Engineer: The target is a putative YaeB/AF_0241 family methyltransferase from the Terrabacteria group. Its site combines aromatic side chains and charged patches, largely on loops.

Target sequence: MQLKEIGRINVEGEGMFIQINKEYVKGLQGLEDFSHIDVLWWFDKCDNNESRGVIEVKKPYKKAPEKLGVFSTRSPERPNPIALSIIEITHIDYDNGRIYIAYIDAMNNSSILDIKPYTPSIDRVEKPNVPKWCSHWPSSYEESGDFNWENEFLF

Starting minibinder, 65 residues: SREERRKRLQEEINLHRKAASYFSNVSAMINMWFPLGRAQDLLDDGNFDEVEEKLKKIQQMYKIF

Predicted starting complex, target first:
Amino acid sequence: MQLKEIGRINVEGEGMFIQINKEYVKGLQGLEDFSHIDVLWWFDKCDNNESRGVIEVKKPYKKAPEKLGVFSTRSPERPNPIALSIIEITHIDYDNGRIYIAYIDAMNNSSILDIKPYTPSIDRVEKPNVPKWCSHWPSSYEESGDFNWENEFLF
Amino acid sequence: SREERRKRLQEEINLHRKAASYFSNVSAMINMWFPLGRAQDLLDDGNFDEVEEKLKKIQQMYKIF
């Protein structure tokens, strides 16, 4: 299995954007009218044997079970340190192959693996069920900013 | 001494967790919190060399956030 880097994230200097590699810029056609995209990026600081060997996590949240499997978390320490971020596009510079964005939680110069348009028909489950230990978490990205996440983590 | 080393490493972990608690984005906080949890596990197990290795990698993450 082989992945191709399609671009890199820029979070330094003026503006936050994804720089698309020249050979893939034509893939941006039609993207400008989507307000949001799903971005898959590589968390390279966790691309080492120790971090990629993590399968179980000790109780990461105050209300969680004593152990969680890594796939029941969003930890970057996992067999394949692929991150998934839902990102708002501010505009697209087609001449330079750049997708300007509001925010991403990626390190500067992180490799972008893939981009998909956010569509409600695919990406939104209106009434999901979650375990009781996280059932009190905000129900949307927009509400997440007002929630006290520091209180959820076990320290 | 070993006891002094453990105390220093515990203080370093605590400082990083405090710094991460100031992130406004939950995903950015998670990106730091889980590796720090792993560092705490290593410290609890007495694996001080591995804690120091882990903390060096965590320190490099701050240059991004």

Analyst: Every structure and outcome here is predicted; none comes from a binding measurement. Each round makes swaps in the current lead, the best binder so far.

Engineer: The binder's loop residue N25 rests against target Y103. Characterise the effect of N25→L on binding.

Analyst: Unfavourable: predicted binding suffers. No reliable bound arrangement emerges, so I can only infer that this loop prefers asparagine's polarity or backbone geometry.

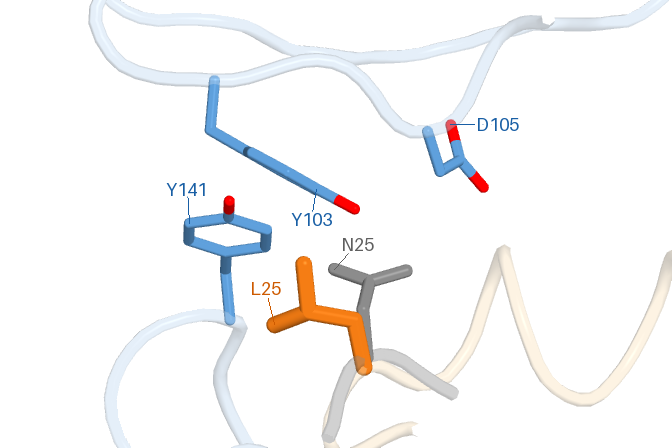
N25→L beside target Y103, D105 and Y141, with the old side chain gray, the new one orange and target residues blue. Throughout, dashed lines are the polar contacts of just the one model drawn; the description keeps to bonds found in a majority of the models.

Engineer: Binder S21 hydrogen-bonds to target E150, and binder V26 touches target W149. Is S21→D/V26→P stronger, weaker or unchanged?

Analyst: A weaker binder in prediction, with uncertain placement. Aspartate may repel E150, or proline may distort the start of helix 2; their effects aren't separated.

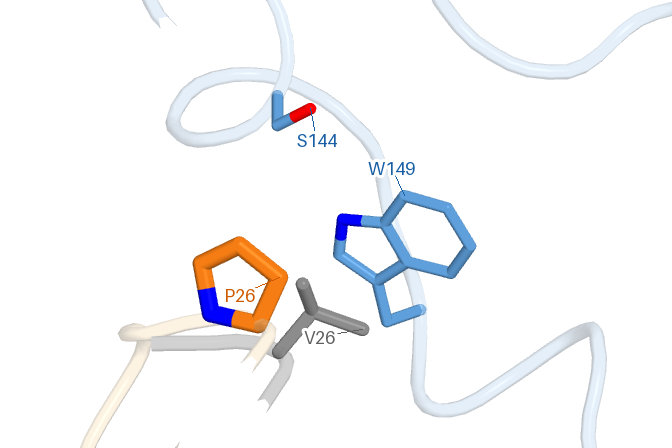
V26→P beside target S144 and W149.

Engineer: In helix 1, binder R17 lies against target F155. R17→K: keep or toss?

Analyst: Either, as predicted binding is about the same; the current lead stays. Lysine holds that contact and hydrogen-bonds to F155's backbone, while binder N25 gains a hydrogen bond to target Y141. Either long, positive side chain seems adequate.

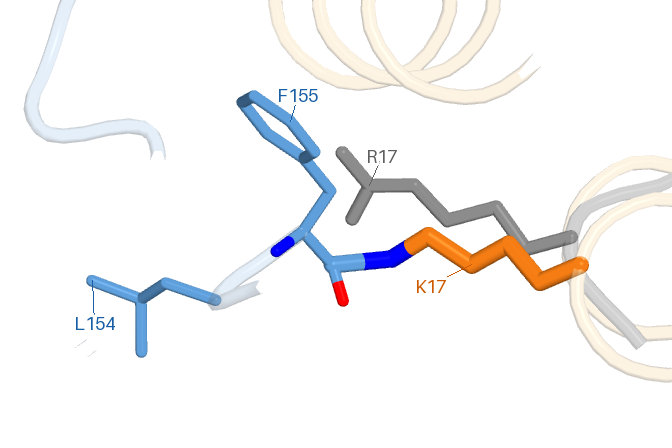
R17→K beside target L154 and F155.

Engineer: Binder W33 meets target F153 and F155, and binder M61 meets target F43 and K45. Is W33→F/M61→G an improvement or a regression?

Analyst: Neither; it is predicted to bind on par and isn't adopted. Phenylalanine keeps the aromatic partners and adds target E150, while glycine only grazes target K45 and M107. Contacts come and go elsewhere, so gains and losses may cancel.

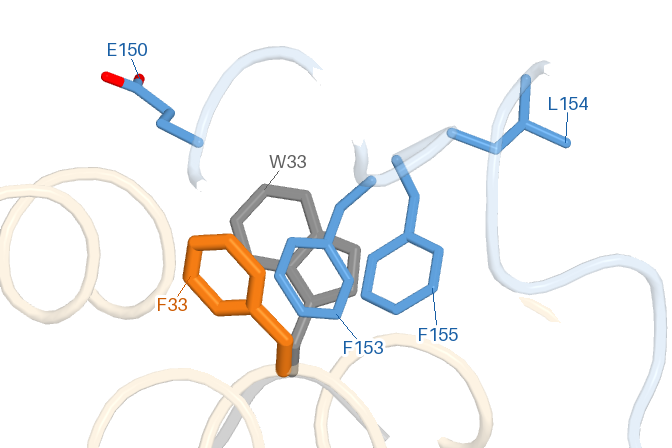
W33→F beside target E150, F153, L154 and F155.

Engineer: Back to binder N25, against target Y103. Following N25→V, how does binding compare?

Analyst: It is predicted to bind worse than the current lead, without a dependable placement. Both leucine and valine fall short, suggesting this loop position disfavours aliphatic side chains.

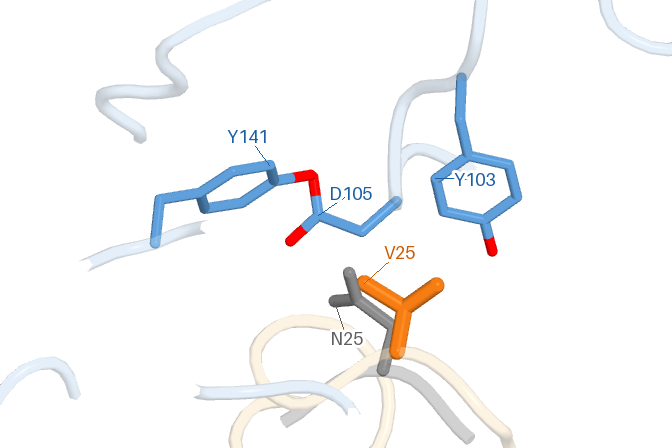
N25→V beside target Y103, D105 and Y141.

Engineer: S21→A removes the hydroxyl that bonds to target E150. Does it improve complementarity?

Analyst: No, modelled binding is essentially unchanged, and serine stays. Alanine still touches E150, so the hydrogen bond looks dispensable.

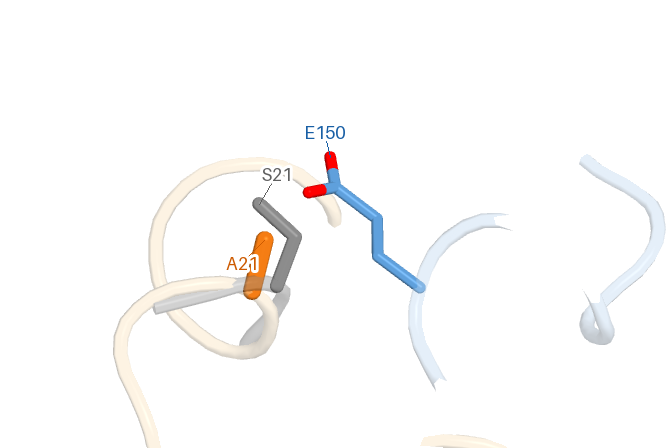
S21→A beside target E150.

Engineer: Characterise W33→D, which replaces the helix 2 ring lying against target F153 and F155.

Analyst: Unfavourable: computed binding suffers, and the complex is uncertain. A short, charged side chain probably pays for shedding water beside those rings while covering little of them.

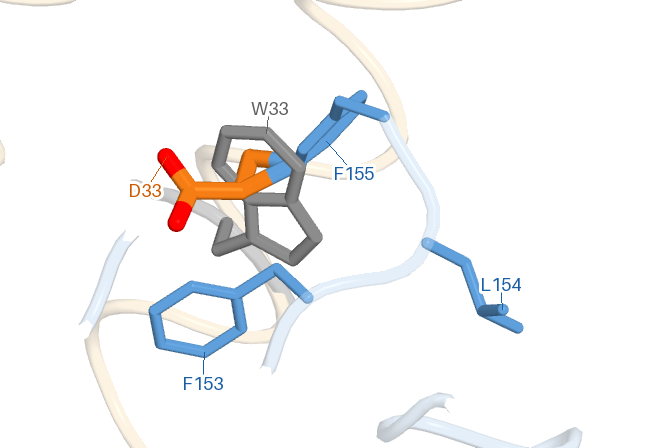
W33→D beside target F153, L154 and F155.

Engineer: Binder M29 contacts target W149 and F153; binder I64 contacts target M107. Sort M29→G/I64→P: stronger, weaker or no change?

Analyst: Weaker, by prediction, with no trustworthy docking. Glycine may leave a cavity and loosen helix 2, but proline near the binder's end could contribute too.

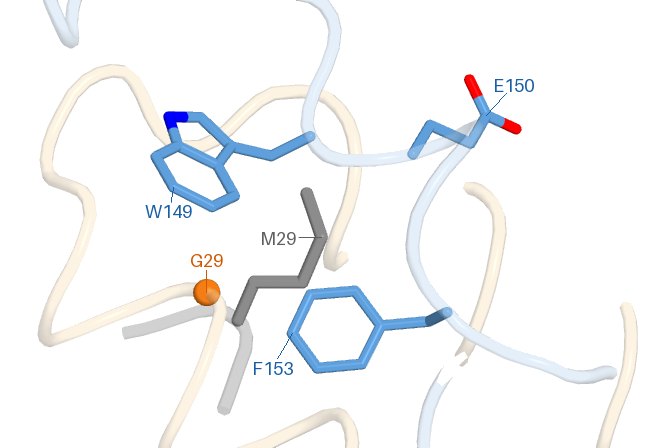
M29→G beside target W149, E150 and F153.

Engineer: V26→K changes the valine resting on target W149. Keep or toss?

Analyst: Toss; binding is expected to worsen. The new contacts can't be read reliably, but that aromatic surface plausibly prefers a compact nonpolar neighbour to a charge.

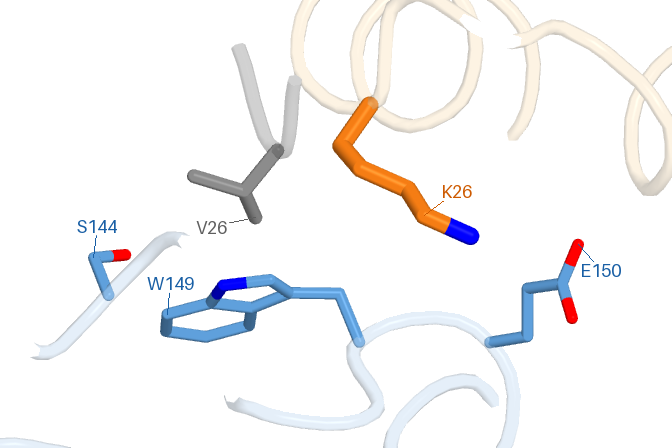
V26→K beside target S144, W149 and E150.

Engineer: In helix 3, binder K57 just brushes target N48. Is K57→N an improvement or a regression?

Analyst: An improvement in predicted binding, making this the current lead. Asparagine touches target K45, binder R38 settles against target E50, and binder S21 loses its hydrogen bond. Removing a positive charge near K45 may ease repulsion.

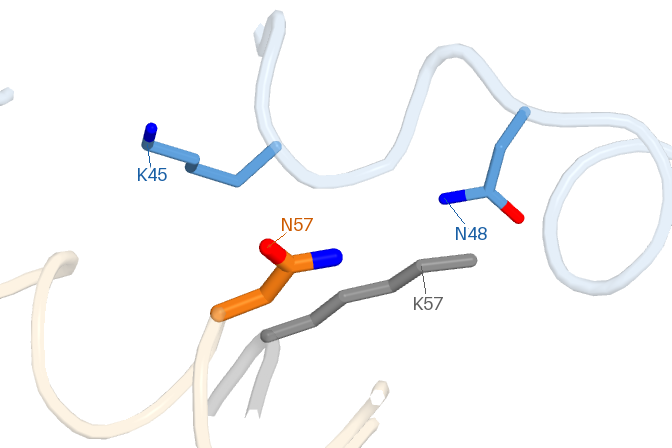
K57→N beside target K45 and N48.

Engineer: In helix 2, binder N31 touches target F43 and hydrogen-bonds to target D105's side chain and backbone. How does N31→L compare with the current lead?

Analyst: It is predicted to bind far worse, with no convincing placement. Leucine is similar in size but cannot form those hydrogen bonds, which likely matter here.

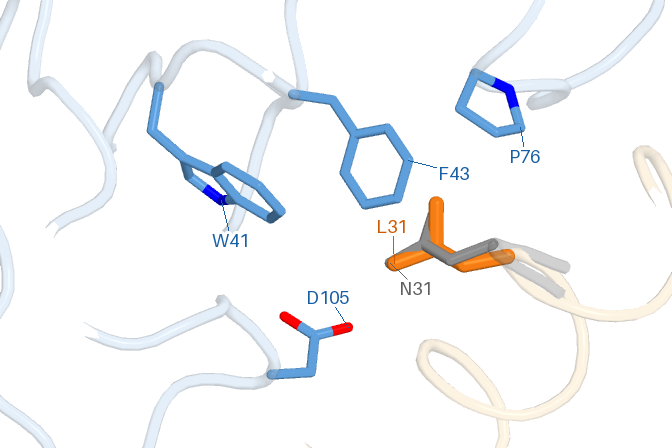
N31→L beside target W41, F43, P76 and D105.

Engineer: Binder W33 now touches target F153, L154 and F155, while binder F65 has no lasting contact. Does W33→M/F65→V improve complementarity?

Analyst: Yes, predicted binding improves, and both swaps join the current lead. Methionine touches target F153, which binder F34 now reaches too; valine finds no steady partner. A flexible hydrophobe may let its neighbour settle, but neither swap can take sole credit.

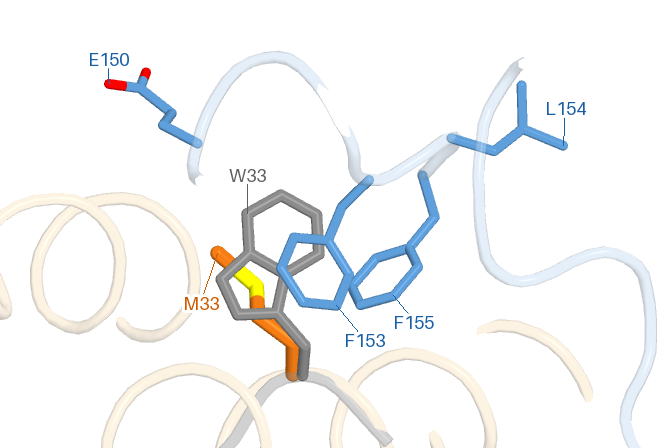
W33→M beside target E150, F153, L154 and F155.

Engineer: Binder F34 nestles among target V57, P60, Y61, T73, S75 and F153; binder N57 now only skims target K45 and N48. Characterise F34→H/N57→L.

Analyst: Strongly unfavourable: modelled binding suffers greatly. Histidine hydrogen-bonds to target Y61 but loses V57 and T73, while leucine remains marginal. Binder M29, I30 and R38 also shed contacts. A polar ring in this pocket is the likelier culprit, though it isn't tested alone.

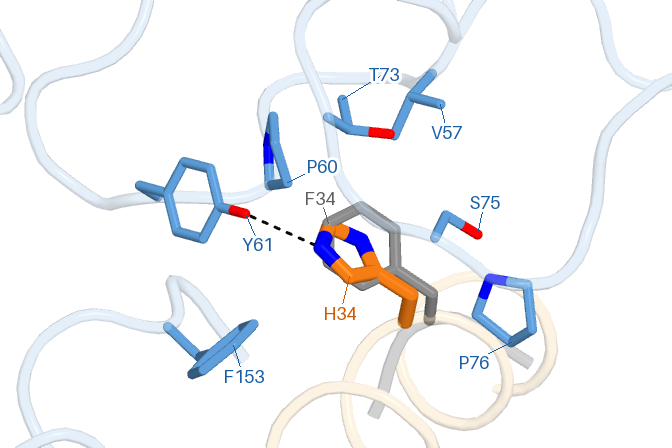
F34→H among target V57, P60, Y61, T73, S75 and F153.

Engineer: Binder N31 still touches target F43 and bonds to target D105. Is N31→T stronger, weaker or unchanged?

Analyst: A far weaker binder in prediction. Threonine touches target F43 and P76 but misses the D105 bond, and binder S27, M29 and I30 lose contacts despite gains elsewhere. Together with leucine's result, this suggests the position needs both reach and hydrogen bonding.

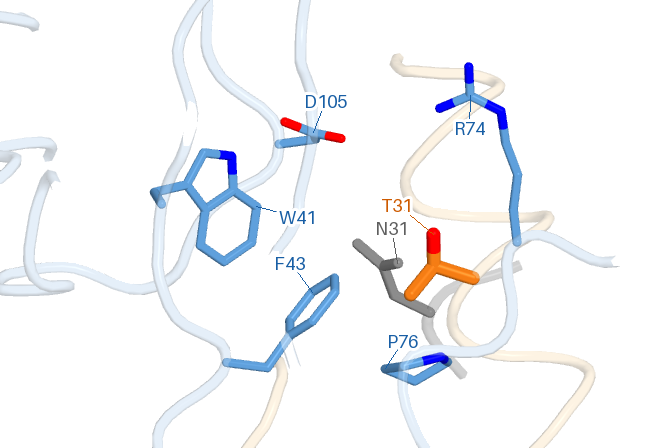
N31→T beside target W41, F43, R74, P76 and D105.

Engineer: The binder's E50, in helix 3, has no consistent target contact. E50→I: keep or toss?

Analyst: Keep; predicted binding improves, and this becomes the current lead. Isoleucine rests against the target's own E50. It probably adds nonpolar contact while removing a negative charge near an acidic patch.

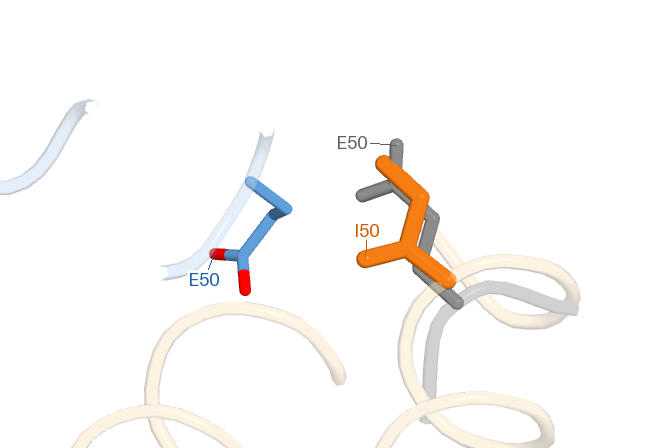
Binder E50→I beside target E50.

Engineer: Binder S21 touches target E150. Binder K54 forms salt bridges with target E50 and E77 and hydrogen-bonds to target S51. Is S21→H/K54→Y an improvement or a regression?

Analyst: A predicted regression, so neither is kept. Histidine still touches E150. Tyrosine contacts target E50 and E77, hydrogen-bonding to the latter, but the salt bridges and S51 bond vanish. Lost charge pairing is a plausible cause, though histidine may share the blame.

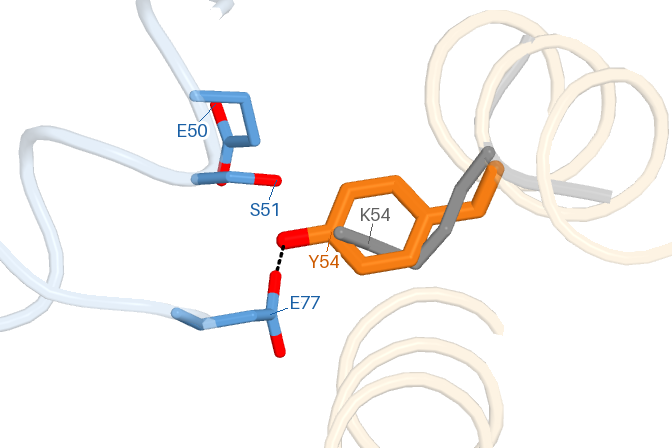
K54→Y beside target E50, S51 and E77.

Engineer: Which design is best overall?

Analyst: The one carrying W33→M/E50→I/K57→N/F65→V, predicted to bind far better than the start, with a confidently modelled interface.

Its sequence: SREERRKRLQEEINLHRKAASYFSNVSAMINMMFPLGRAQDLLDDGNFDIVEEKLKNIQQMYKIV

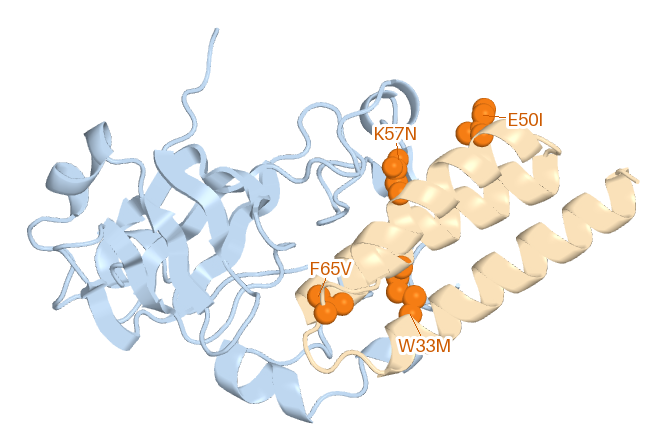
The whole final complex, with the target pale blue, the binder pale orange and side chains differing from the start as orange spheres.

Engineer: What does this target want from a binder?

Analyst: The predictions favour an interface centred on helix 2, with asparagine at binder position 31 bonding to target D105; leucine and threonine there are very costly. They favour nonpolar side chains at binder 26, 29 and 33 against target W149 and F153, and phenylalanine at binder 34 in the pocket around target Y61. The evidence for 29 and 34 comes from paired swaps.

On helix 3, they favour attention to charge: neutral asparagine at binder 57 near target K45, isoleucine at binder 50 near target E50, and probably lysine at binder 54 to pair with target E50 and E77. Helix 1 tolerates lysine at 17 or alanine at 21. The predictions argue against charges like lysine at binder 26 or aspartate at 33, and against trading the binder's loop N25 for leucine or valine.